User: How does this 68-residue minibinder sit on its target, a bacterial RidA family protein?

Target: MSLKAPLTHPRQHIFSGSSYEEQAGYARAVVVKDQIFVSGTVGIDFKTGKLPESAKEQAEVALNTIESALVKADSGLQDVVRVRVFIPDPEDVASVSSVLKARLGFTRPANTTVCTALAVSGCLVEIEAEALRGSGIPNP

Starting design: QKLSDEEIYRILHRKLKAKYRRLKREGASEDELEEARVYIRTVEYRWADGGKFSPFMTRNLMLFANSR

Reply: The binder's second helix lies across target E67, V71, L77, Q78, R103 and F106. The following loop meets target K72 and D74, and the third helix reaches target R133, I137 and P138. All structures and binding effects here are a prediction model's estimates, not measurements.

User: What does E35Q/T42Y/M57Q do?

Reply: It ranks far lower than the start. Binder E35, T42 and M57 originally touch target F106, V71 and D74, respectively. The candidate has no reliable placement, leaving the responsible swap unclear.

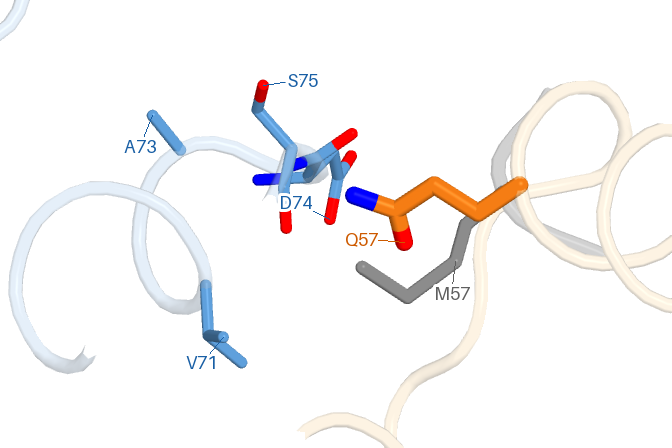
M57Q overlaid on the earlier pose near target D74, with the old side chain gray, the new orange and target residues blue. Each close-up shows one of several predicted models, with close polar atoms joined by dashes; the description keeps to bonds found in a majority of the models.

User: And D49G/F56L/N60F?

Reply: The modelled interaction gets much weaker. Binder G49 and L56 give up contacts with target K72 and R133. F60 touches target I137 and P138, but binder L63 and F64 lose them, perhaps displaced by the new ring.

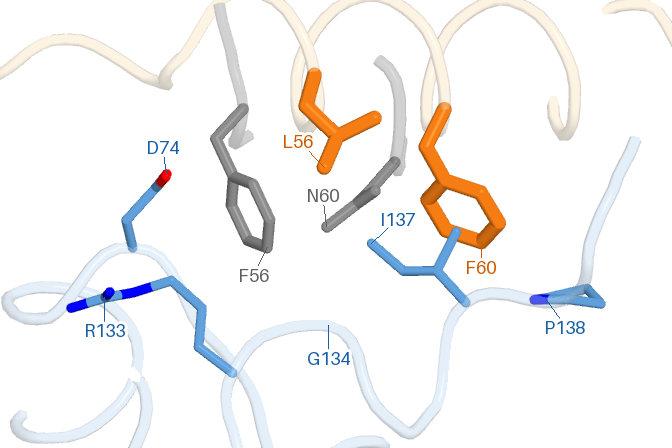
N60F and F56L near target R133, I137 and P138.

User: How about V38H/Y45R/R46Y?

Reply: This is predicted to diminish binding sharply, and no dependable pose emerges. Binder V38 normally rests on target L77 and F106, while Y45 and R46 cover target V71. More polar groups at 38 and 45 may suit those greasy surfaces poorly.

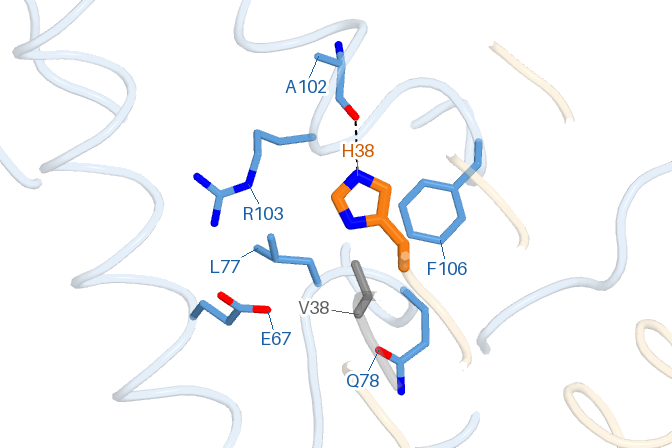
V38H near target L77 and F106.

User: V38A/R46Y/N60R?

Reply: It ranks lower. Binder Y46 hydrogen-bonds to target D74 and R60 forms a salt bridge with target D79, but the small A38 only grazes target F106. Binder D49, L63 and F64 also lose contacts, which may outweigh the gains.

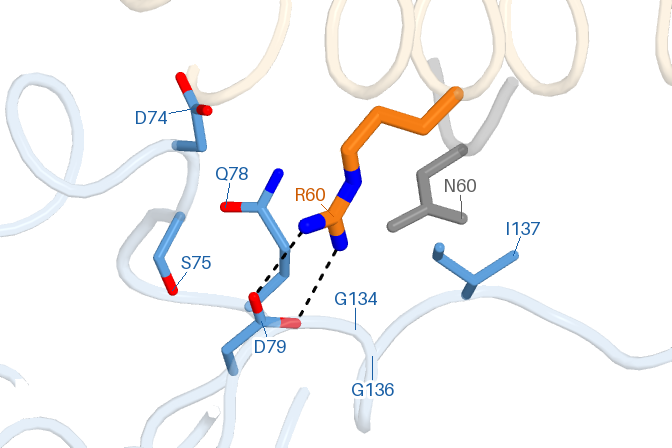
N60R near target D79 and I137.

User: What happens with R41H/R46L/D49S?

Reply: The set is predicted to be very harmful. It removes the charges facing target E67 and K72, including binder R41's salt bridge, and shortens the side chain on target V71. Without a trustworthy pose, their shares stay unknown.

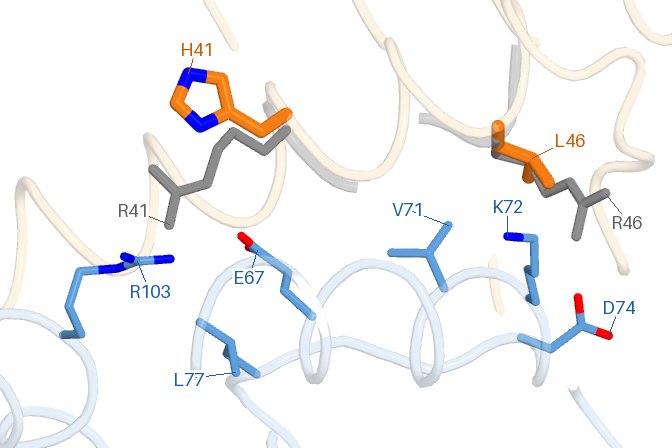
R41H and R46L overlaid on the earlier pose near target E67 and V71.

User: And E34K/R41H/R46K?

Reply: Predicted binding diminishes. Binder K46 pairs with target D74, but K34 and H41 forfeit salt bridges to target R103 and E67, plausibly a poor trade.

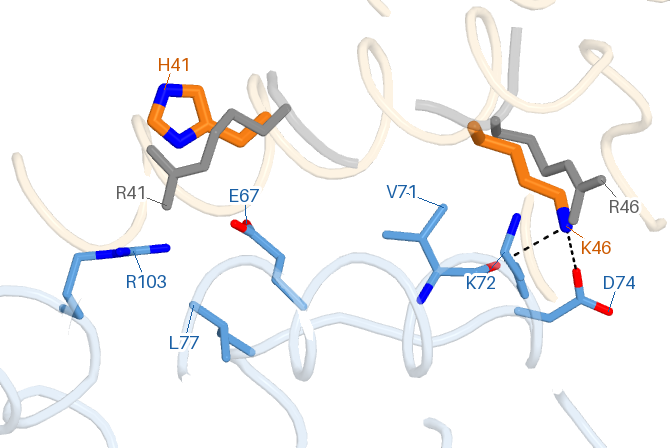
R46K and R41H near target E67, V71 and D74.

User: What about E7Q/F56I/F64Y?

Reply: It ranks higher and becomes the incumbent, the best design so far and the base for further swaps. Binder I56 and Y64 keep their predecessors' partners, target R133 and P138, and position 7 makes no lasting target contact either way. The contacts don't explain the gain.

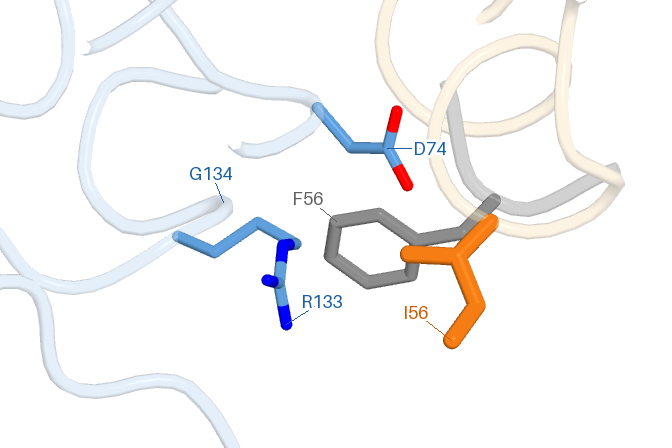
F56I beside target R133.

User: V38I/Y45L/L63M?

Reply: The modelled interaction is weaker than the incumbent's. Binder L45 and M63 keep the same partners. I38 holds target L77 and F106 but loses Q78, while binder E34 leaves target F106 and T42 shifts from target V71 to Q78. Extra bulk at 38 might be nudging the helix.

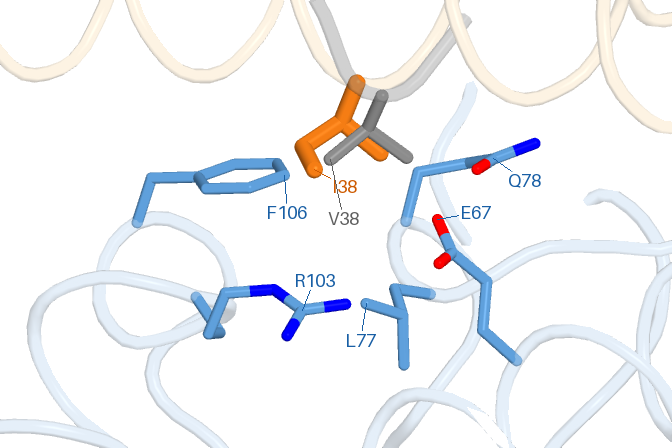
V38I near target L77, Q78 and F106.

User: What does V38F do alone?

Reply: It is predicted to diminish binding greatly, leaving no credible pose. Binder valine fits against target L77, Q78 and F106, where a phenyl ring probably lacks room.

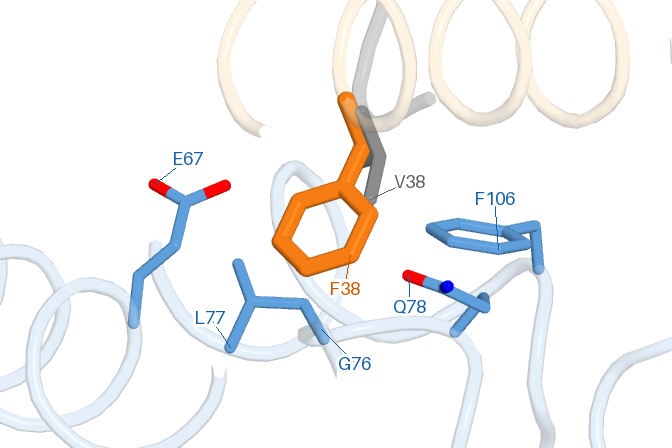
V38F overlaid on the earlier pose near target L77, Q78 and F106.

User: And S54G?

Reply: This candidate ranks far lower. Glycine lacks the hydroxyl of binder S54, and the hydrogen bond to target D74 disappears, as does binder T42's contact with target V71. The serine likely anchors the loop, which glycine may also loosen.

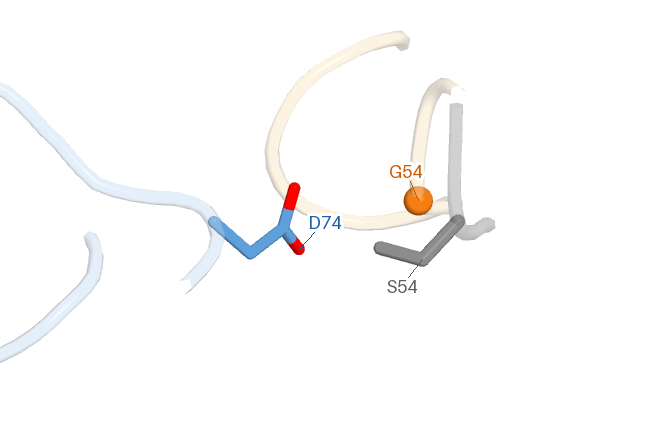
S54G beside target D74.

User: How does D31E/V38F/T42F fare?

Reply: It is predicted to be very harmful, with no settled placement. Binder positions 31 and 38 previously meet target F106, and 42 meets target V71. V38F is damaging alone, so little can be said about the others.

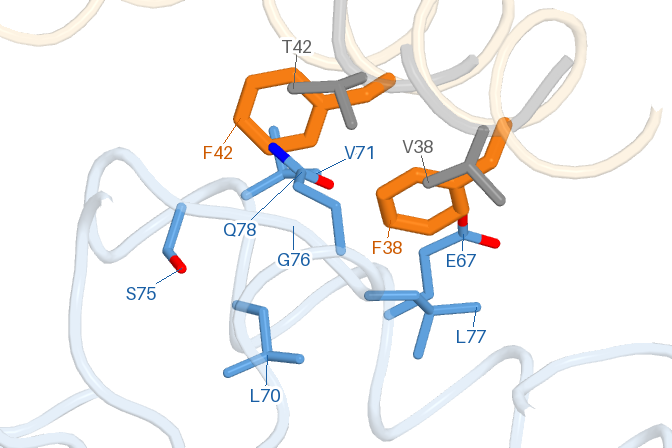
V38F and T42F overlaid on the earlier pose near target V71, L77 and Q78.

User: And D31A/V38F/S67I?

Reply: The modelled interaction weakens drastically, and the pose is uncertain. Binder D31 had rested on target F106, and S67 had just brushed target P138. Neither replacement rescues V38F.

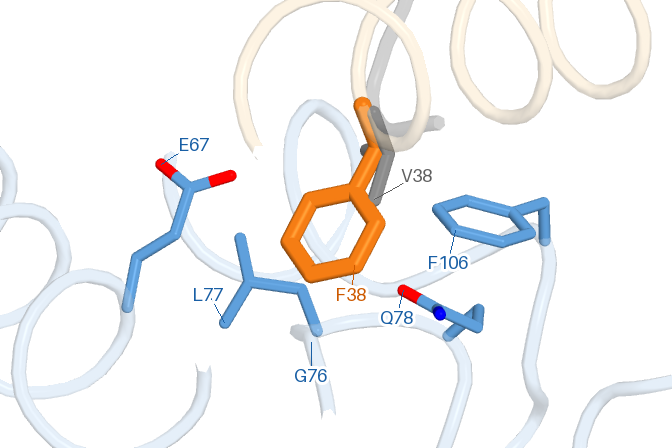
V38F overlaid on the earlier pose near target L77 and F106.

User: What about Y45L by itself?

Reply: It is predicted to boost binding and joins the incumbent. Binder L45 covers target E67 and V71 as tyrosine did, and binder T42 gains a hydrogen bond to target Q78. The smaller side chain may let the helix settle better. The loss with V38I/Y45L/L63M therefore points to the other swaps or their combination.

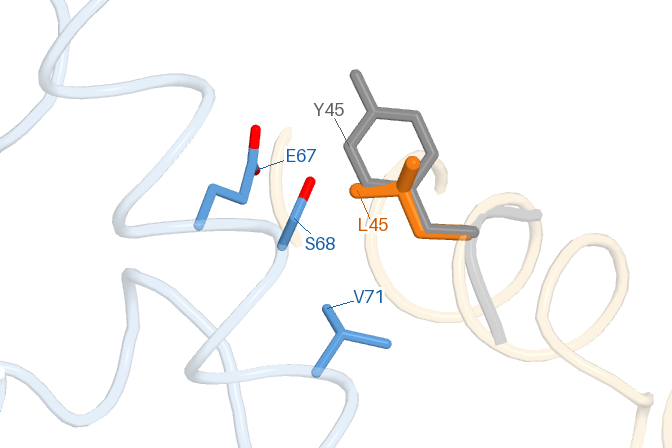
Y45L near target E67 and V71.

User: E35R/Y39T/S67K?

Reply: This ranks higher, and all three carry forward. Where binder E35 simply leaned on target F106, R35 also touches P138 and hydrogen-bonds to T107 and the backbones of F106 and G136. Arginine's reach and hydrogen-bond donors suit such loops. Binder T39 loses tyrosine's bond to target G136 and scarcely meets Q78, while binder K67 settles against target P138. No swap can be credited individually.

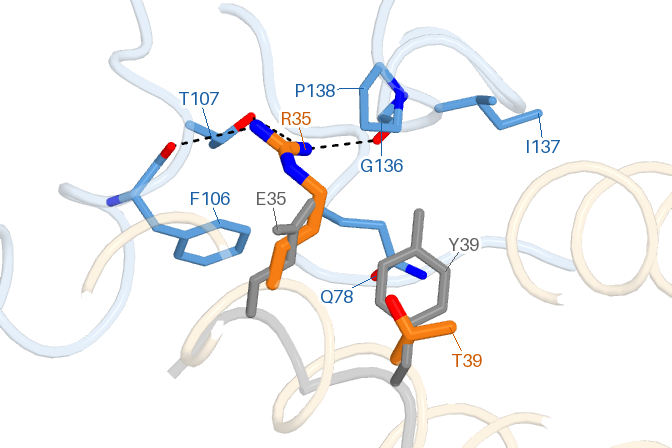
E35R and Y39T near target Q78, F106, T107 and G136.

User: What does T42D do?

Reply: Predicted binding falls steeply, with no convincing pose. Binder T42 had hydrogen-bonded to target Q78. Aspartate probably brings a charge that is costly to bury there.

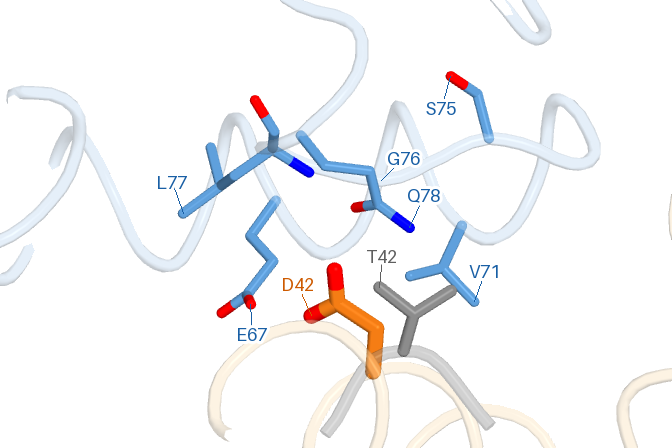
T42D overlaid on the earlier pose near target V71 and Q78.

User: And T42K/I56L/L63I?

Reply: It ranks far below the incumbent and cannot be placed reliably. Binder I56 and L63, on target R133 and I137, change only in shape. The long, charged lysine by target Q78 is the likelier problem, though it isn't isolated.

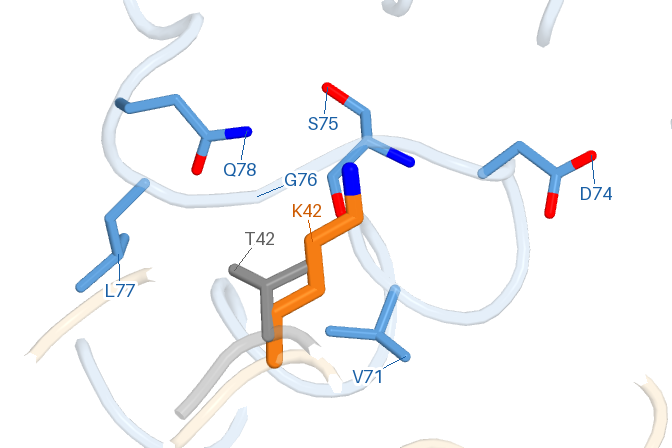
T42K near target V71 and Q78.

User: R35L/V38P/L45K?

Reply: These are predicted to be very harmful, and no firm pose remains. Leucine cannot make binder R35's side-chain hydrogen bonds, proline may distort the helix over target F106, and lysine brings charge beside target V71.

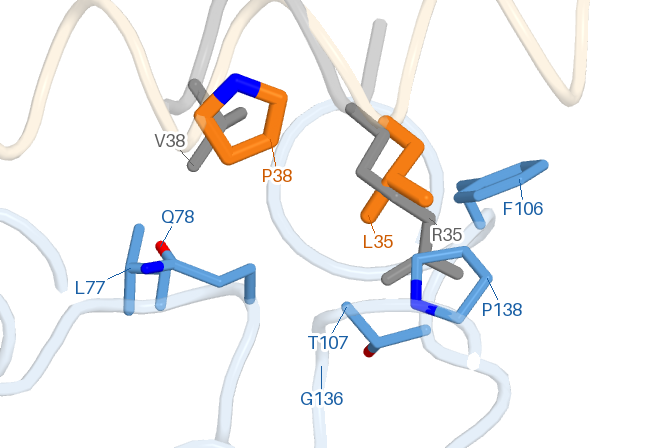
R35L and V38P near target F106, T107 and G136.

User: Which design is best overall, and what does this target want?

Reply: The best carries E7Q/E35R/Y39T/Y45L/F56I/F64Y/S67K. It ranks far above the start, with a confidently predicted interface.

Final design: QKLSDEQIYRILHRKLKAKYRRLKREGASEDELERARVTIRTVELRWADGGKFSPIMTRNLMLYANKR

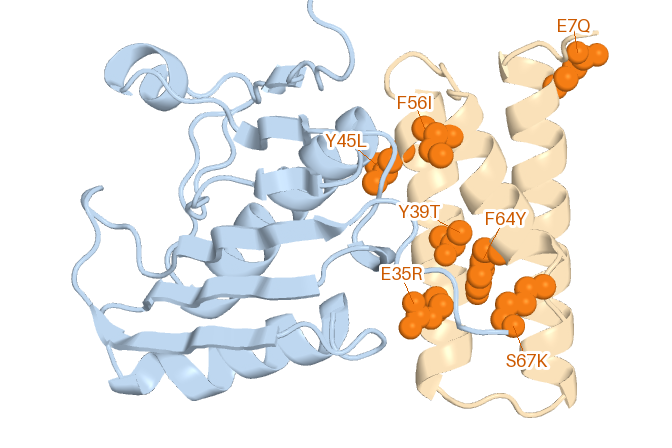
The final complex, with the target pale blue, the binder pale orange and changed side chains as orange spheres.

The predictions favor compact side chains along the binder's second helix: V38 against target Q78 and F106, T42 hydrogen-bonding to target Q78, and L45 over target E67 and V71. They also favor binder S54's hydrogen bond to target D74.

Other preferences rest on grouped swaps and are less certain. Binder R35 supplies hydrogen bonds to the target loops around F106 and G136, R41 and D49 complement target E67 and K72, and R46 meets target V71. Binder I56, L63 and Y64 provide nonpolar surface for target R133, I137 and P138.

The clearest things to avoid are phenylalanine at binder position 38, aspartate at 42 and glycine at 54. Every candidate altering V38 or T42 ranks lower, so the predictions favor keeping both.